# Nanobody substitutions against a 2OG-Fe(II) oxygenase

The target is a 2OG-Fe(II) oxygenase from Pseudomonadota.

Target sequence: MTANKELRVIEHFYDAAESDSIYRRLLLEQNWPDNRYSVAGREFMLPRLQTWHADPGISYSYSNNLLQTRSWTPLLSDIRQKIEHFLNFSFNSVLVNLYRNGEDYVGWHADNEAELGERPFIASLTLGATRRFAFRHKKTAENGSILLGSGTLLVMQPDFQHHWLHSIPIDSELTQGRINLTFRKVIVPK

Starting nanobody, numbered sequentially along the chain: QVQLQESGGGLVQAGSSLRLACAATGSTLGIDVMGWYRQAPGKQRGMVAIITRRGTTSYADSVKGRFTISRDNAKNTVYLQMNSLKPEDTATYYCHAHEPPGGSPFGSSEDYWGQGTQVTVSS

All structures and outcomes here are model predictions, and none comes from an experiment.

## Round 1: S104T/S108D

In the binder's CDR3, Ser104 rests against target Asp111 and hydrogen-bonds to Glu113, while Ser108 grazes target Ser63. With S104T/S108D, predicted binding is about the same.

Threonine retains a hydroxyl and the Glu113 bond, and also reaches target Arg184. Asp108 stays peripheral, and binder Gly103 loses its backbone bond to target His109, so gains and losses may cancel.

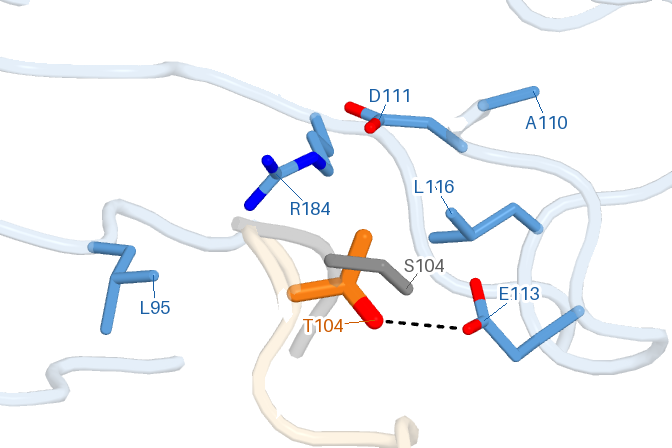
S104T near target Asp111, Glu113 and Arg184, with the old side chain gray, the new one orange and target residues blue. Only one of the repeated predictions is pictured each time, with dashes for its possible hydrogen bonds; the discussion ignores those that don't recur across predictions.

## Round 2: G102I/P105Y

CDR3 Gly102 makes a backbone hydrogen bond to target Arg48. Its neighbor Pro105 lies against target Trp52, Tyr60 and Arg184, with a backbone bond to Tyr60. G102I/P105Y ranks about level with the start.

Both positions keep their backbone bonds, which may explain the tolerance. However, the new tyrosine gives up the Trp52 and Tyr60 packing, and binder Gly103 no longer bonds to target His109 or Arg184.

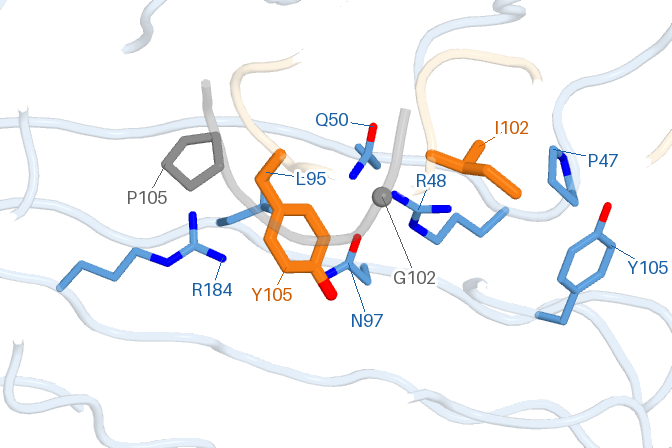
G102I and P105Y with target Arg48, Gln50, Leu95 and Arg184.

## Round 3: D32V/G102A

D32V removes the CDR1 carboxylate that hydrogen-bonds to target Tyr37, and G102A adds a methyl group where the binder's backbone meets target Arg48. The calculation shows no clear preference.

Both bonds disappear, but Val32 now touches target Pro47, Ala102 touches His109, and binder Leu29 reaches target Tyr105. The added packing plausibly offsets the lost polar contacts.

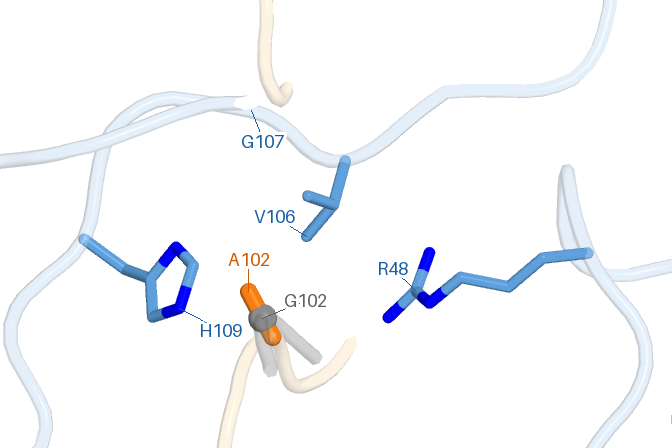
G102A beside target Arg48, Val106, Gly107 and His109.

## Round 4: S108R

CDR3 Ser108 only brushes target Ser63. Replacing it with arginine leaves predicted binding essentially unchanged.

Arg108 finds no lasting partner. Since aspartate also made little difference as part of round 1, this position probably lies too far out for charge to matter.

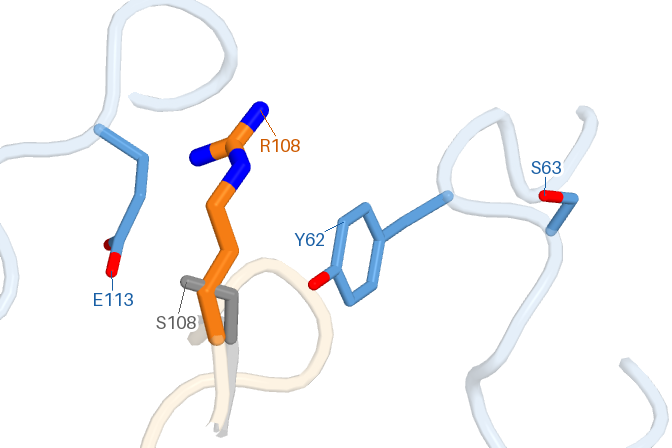
S108R with target Tyr62, Ser63 and Glu113.

## Round 5: L29F/R54G

Leu29 in CDR1 leans on target Trp108, and Arg54 in CDR2 lies against target Glu103. By the model, L29F/R54G is about as likely to bind as the start.

Phe29 keeps the Trp108 contact and extends to target Arg136, while Gly54 has no steady contact. The larger ring appears to fit this design without an evident benefit.

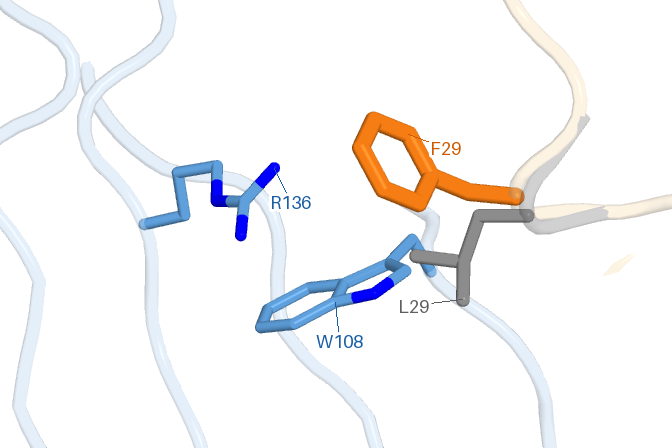
L29F near target Trp108 and Arg136, with the old binder laid onto the new pose.

## Round 6: R54N

R54N puts a shorter, neutral amide in place of the CDR2 arginine that touches target Glu103. The rank hardly moves.

Asn54 merely skims target Glu103, Tyr105 and Ile170. In the starting design, the positive charge seems to contribute little despite its acidic neighbor.

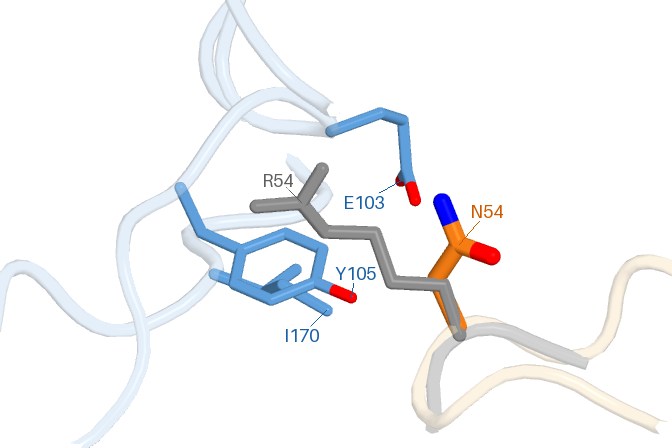
R54N with target Glu103, Tyr105 and Ile170, the old binder laid onto the new pose.

## Round 7: D32W/P100W

Tryptophan replaces both Asp32, the CDR1 partner of target Tyr37, and Pro100, a CDR3 residue with no consistent target contact. The pair is predicted to diminish binding.

The model cannot place this binder reliably, so its contacts are unknown. The bulky rings may crowd the interface, or losing proline may loosen CDR3, but neither substitution can be singled out.

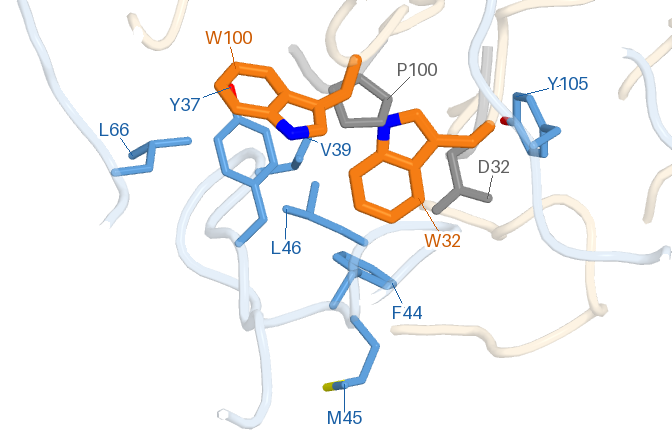
D32W and P100W with target Tyr37, Val39, Phe44, Leu46 and Tyr105.

## Round 8: I31V/S104K

Ile31 in CDR1 has no steady partner, whereas CDR3 Ser104 engages target Asp111 and Glu113. I31V/S104K leaves predicted binding much as it was.

Val31 grazes target Tyr105. Lys104 forms no salt bridge with the nearby acids and only brushes target Arg48, while binder Gly103 loses its backbone bonds and Pro105 leaves target Trp52. The contacts do not explain why these losses cost so little.

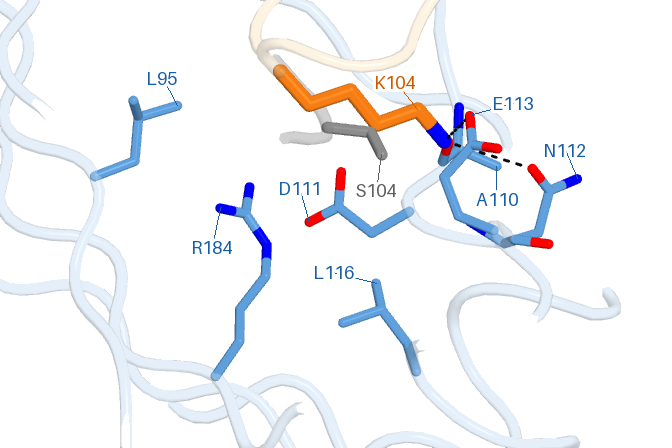
S104K near target Asp111, Glu113 and Arg184.

## Round 9: D32K/P105L

D32K reverses the charge of the CDR1 residue bonded to target Tyr37. P105L replaces the CDR3 ring seated against target Trp52, Tyr60 and Arg184. The combination is strongly disfavored by the calculation.

No dependable pose emerges. Tyrosine was tolerated at binder position 105, so proline is not indispensable. The lysine's charge, the leucine's shape or both could be responsible.

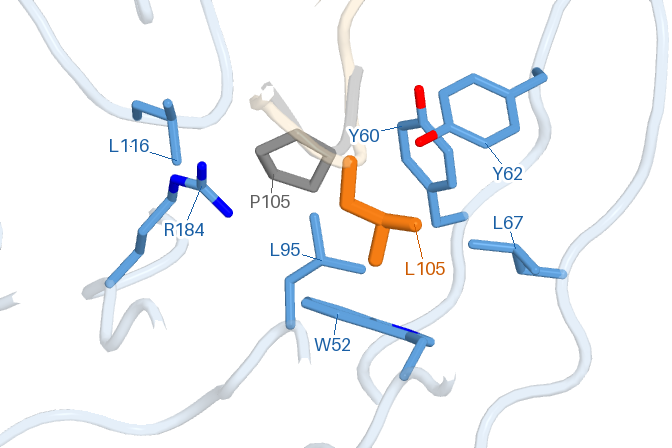
P105L among target Trp52, Tyr60, Tyr62 and Arg184.

## Round 10: V33I/G102L

CDR1 Val33 sits on Tyr37 and Val39 in a target strand, and CDR3 Gly102 bonds through its backbone to target Arg48. V33I/G102L ranks worse.

Ile33 adds target Phe44 to its contacts. Leu102 touches target His109 but loses the Arg48 bond, binder Gly103 loses its His109 bond, and binder Phe106 leaves target Leu116. A displaced CDR3 is a plausible cause, though similar losses were tolerated earlier and Ile33 may share the cost.

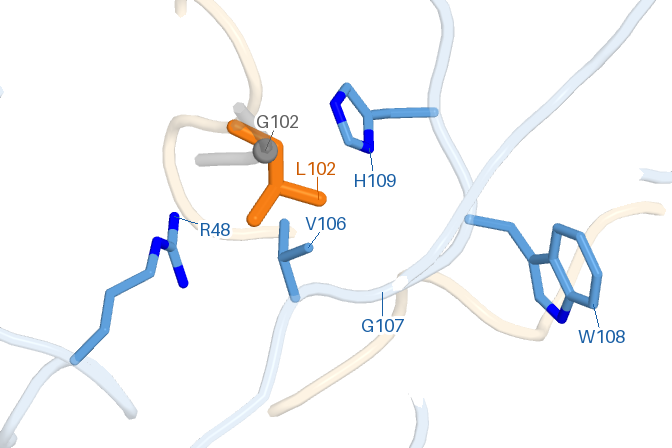
G102L with target Arg48, Trp108 and His109.

## Round 11: R54G

R54G, now alone, removes the CDR2 side chain that rests on target Glu103. Predicted binding shows no real change.

Gly54 makes no lasting contact. Together with R54N, this suggests that the starting design, still the best design so far, does not depend on this arginine.

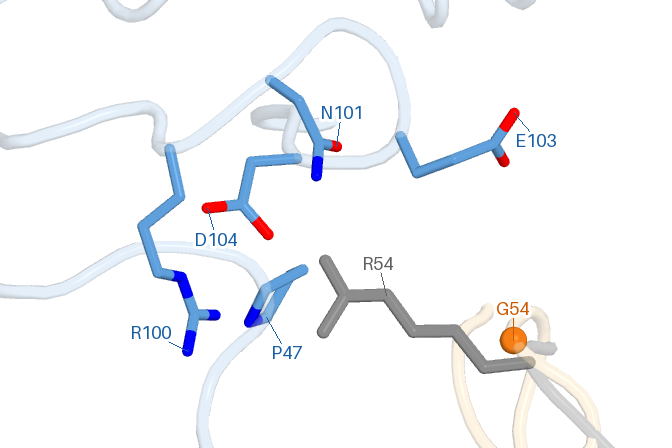
R54G near target Arg100, Glu103 and Asp104.

## Round 12: L29D/P101R

CDR1 Leu29 contacts target Trp108. CDR3 Pro101 lies against target Tyr62 and makes a backbone bond to Arg48. With L29D/P101R, predicted binding is stronger, and both substitutions are carried forward.

Asp29 stays against Trp108, Arg101 keeps the Arg48 bond but leaves Tyr62, and binder Ser27 gains a hydrogen bond to target Arg136. An acid may suit CDR1 because that arginine is nearby, but the gain cannot be assigned to either substitution.

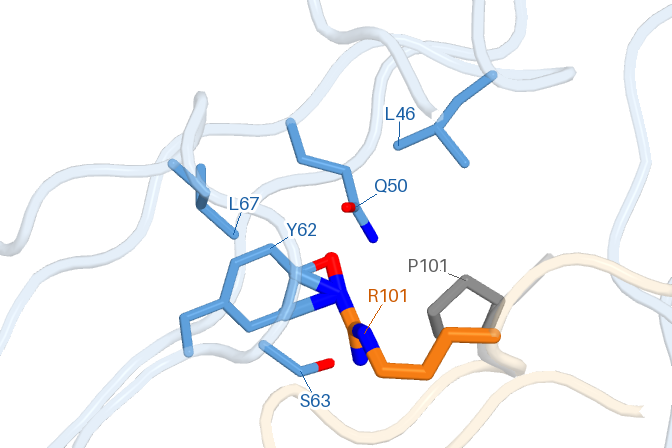
P101R with target Leu46, Gln50, Tyr62 and Leu67.

## Round 13: G30L/D32E

Both positions are in CDR1, where Gly30 skims target Tyr105 and Gly107, and Asp32 touches and hydrogen-bonds to target Tyr37. G30L/D32E is less likely to bind, by the model, than the best design so far.

The binder shifts, with Leu30 on target Trp108 and Glu32 bonded to target Tyr105. Binder Asp29 takes over from Ser27 at target Arg136, forming a salt bridge, but Val33 slips off target Val39 and Phe44. That lost hydrophobic packing may outweigh the new contacts.

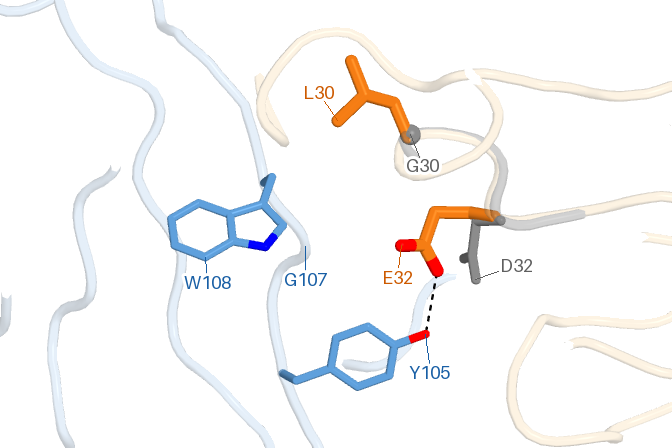
G30L and D32E near target Tyr105, Gly107 and Trp108, with the old binder laid onto the new pose.

## Round 14: T52E

Thr52 in CDR2 rests against Phe44 on a target strand. T52E is predicted to boost binding and joins the best design so far.

Glu52 touches the same ring, presumably through its methylene groups, and gains no polar partner on the target. The improvement belongs to this substitution alone, but its contacts do not reveal why.

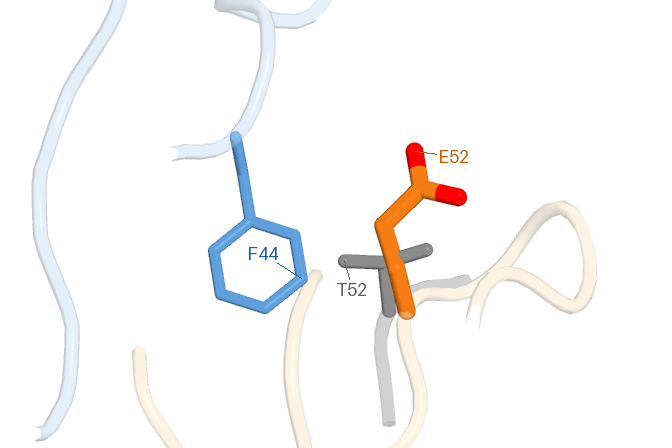
T52E beside target Phe44.

## Round 15: D29F/R54G

CDR1 Asp29 now both touches and hydrogen-bonds to target Trp108. CDR2 Arg54 forms a salt bridge with target Asp104, although it also lies near the like-charged target Arg100. Predicted binding is much weaker with D29F/R54G.

The model settles on no reliable pose. Phe29 and Gly54 were tolerated together in round 5, so context matters: the current design may depend on polar contacts that the start lacked at these positions.

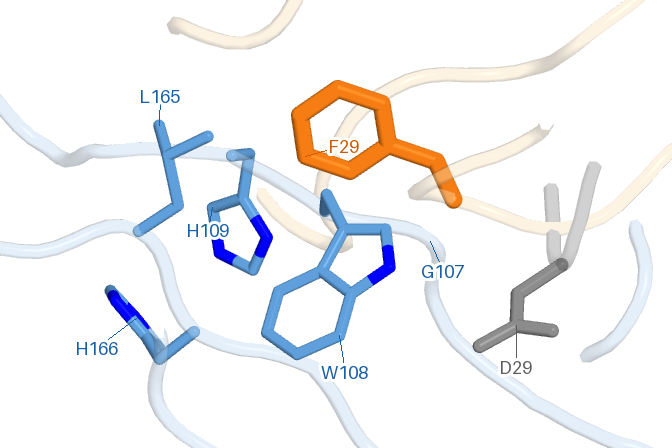
D29F near target Gly107, Trp108 and His109, with the variant laid onto the earlier design's pose.

## Round 16: D32V/S109Y

These substitutions remove the hydrogen-bonding side chains of CDR1 Asp32, paired with target Tyr37, and CDR3 Ser109, paired with target Asn64. D32V/S109Y ranks far worse.

The binder's placement becomes uncertain. Val32 was tolerated in round 3, which casts some suspicion on the bulky Tyr109, but the surrounding design has changed since then.

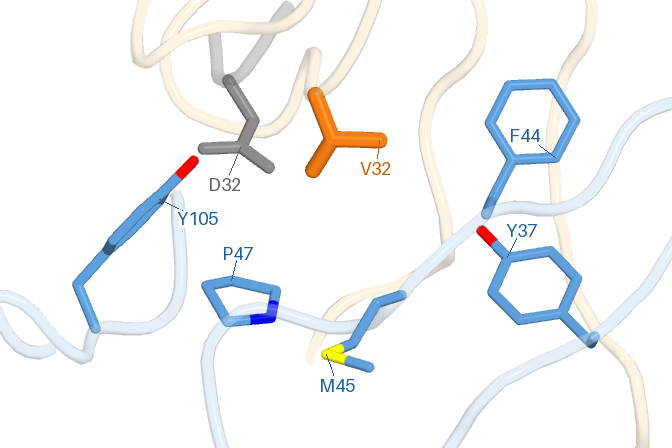
D32V with target Tyr37, Phe44, Pro47 and Tyr105.

## Round 17: R54H/G102Y

R54H replaces the CDR2 arginine paired with target Asp104, and G102Y adds a ring where the CDR3 backbone bonds to target Arg48. The model finds this variant much less likely to bind.

There is no trustworthy pose to inspect. Histidine is shorter and mostly neutral, so it would probably lose the salt bridge, and tyrosine may crowd the loop. Either could account for the drop.

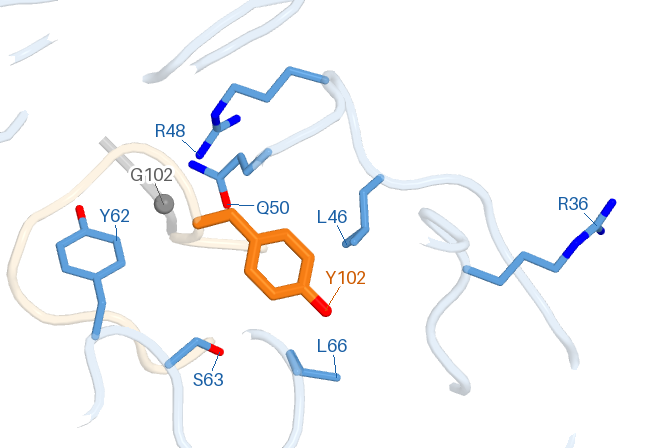
G102Y among target Leu46, Arg48, Gln50 and Tyr62.

## Round 18: D32E/G107S

D32E lengthens the CDR1 acid bonded to target Tyr37, and G107S adds a hydroxyl where CDR3 brushes target Ser63 and Glu113. The pair is favored by the calculation and is kept.

Glu32 lies against target Pro47 and Tyr105 and hydrogen-bonds to the latter. Binder Asp29 gains contact with target Gly107 and a bond to the Trp108 backbone, while binder Pro100 leaves target Pro47. Ser107 only grazes Glu113, so a better-seated CDR1 is a plausible explanation, though serine could help shape CDR3. Glu32 also appeared in round 13, suggesting that the loss there involved Leu30 or the earlier background.

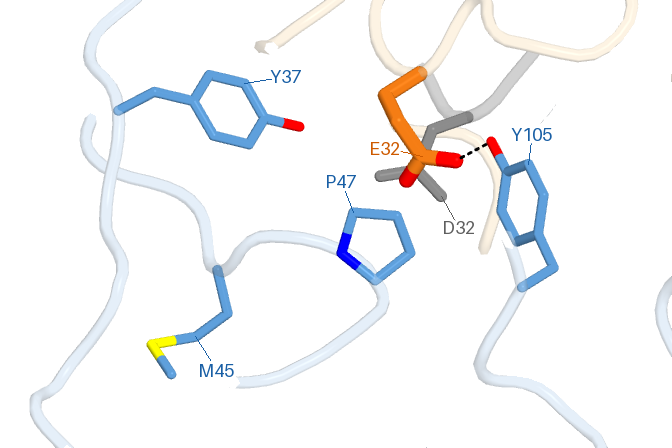
D32E with target Tyr37, Met45, Pro47 and Tyr105.

## The final design

The best design overall carries L29D/D32E/T52E/P101R/G107S. It ranks far better than the start, and the model is moderately confident in its interface.

Final sequence: QVQLQESGGGLVQAGSSLRLACAATGSTDGIEVMGWYRQAPGKQRGMVAIIERRGTTSYADSVKGRFTISRDNAKNTVYLQMNSLKPEDTATYYCHAHEPRGGSPFSSSEDYWGQGTQVTVSS

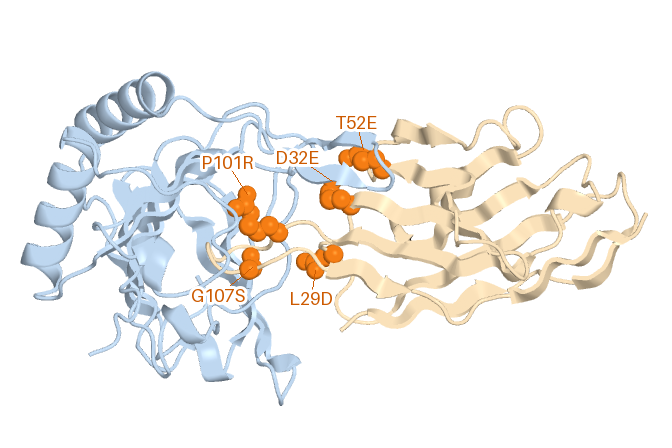
The whole final complex, with the target pale blue, the binder pale orange and side chains that differ from the start as orange spheres.

## What the predictions favor

On the target's strands around Tyr37, Val39 and Phe44, the predictions favor retaining close, largely hydrophobic packing. Binder Val33, Ile50 and His98 cover this surface, with framework Tyr37 and Met47 against target Ala40. Glutamate is preferred over threonine at binder position 52, beside target Phe44.

Along the target loop from Glu103 to Trp108, the favored design uses charged side chains. Binder Asp29 bonds to the Trp108 backbone and Glu32 to target Tyr105, while Arg53 and Arg54 form salt bridges with target Glu103 and Asp104, respectively. Arg54 is dispensable at the start, but both later variants that replace it rank far worse.

In CDR3, the favored design has Arg101 reaching target Gln50 and Leu67, followed by Gly102 and Gly103, whose backbones bond to target Arg48 and Arg184. Binder Ser104 offers a hydroxyl to target Glu113, Pro105 meets Trp52, and Phe106 supplies a ring against Trp52, Leu116 and Val186. Positions 104 and 105 tolerate some change in the starting design, and charge at binder position 108 brings no predicted gain.

The calculation disfavors variants with tryptophan or lysine at binder position 32, leucine at 30 or 105, leucine or tyrosine at 102, isoleucine at 33, tryptophan at 100, tyrosine at 109, or phenylalanine in place of Asp29. Each came with another substitution, so these warnings are tentative, and a change tolerated in one design needs checking again once the interface has changed.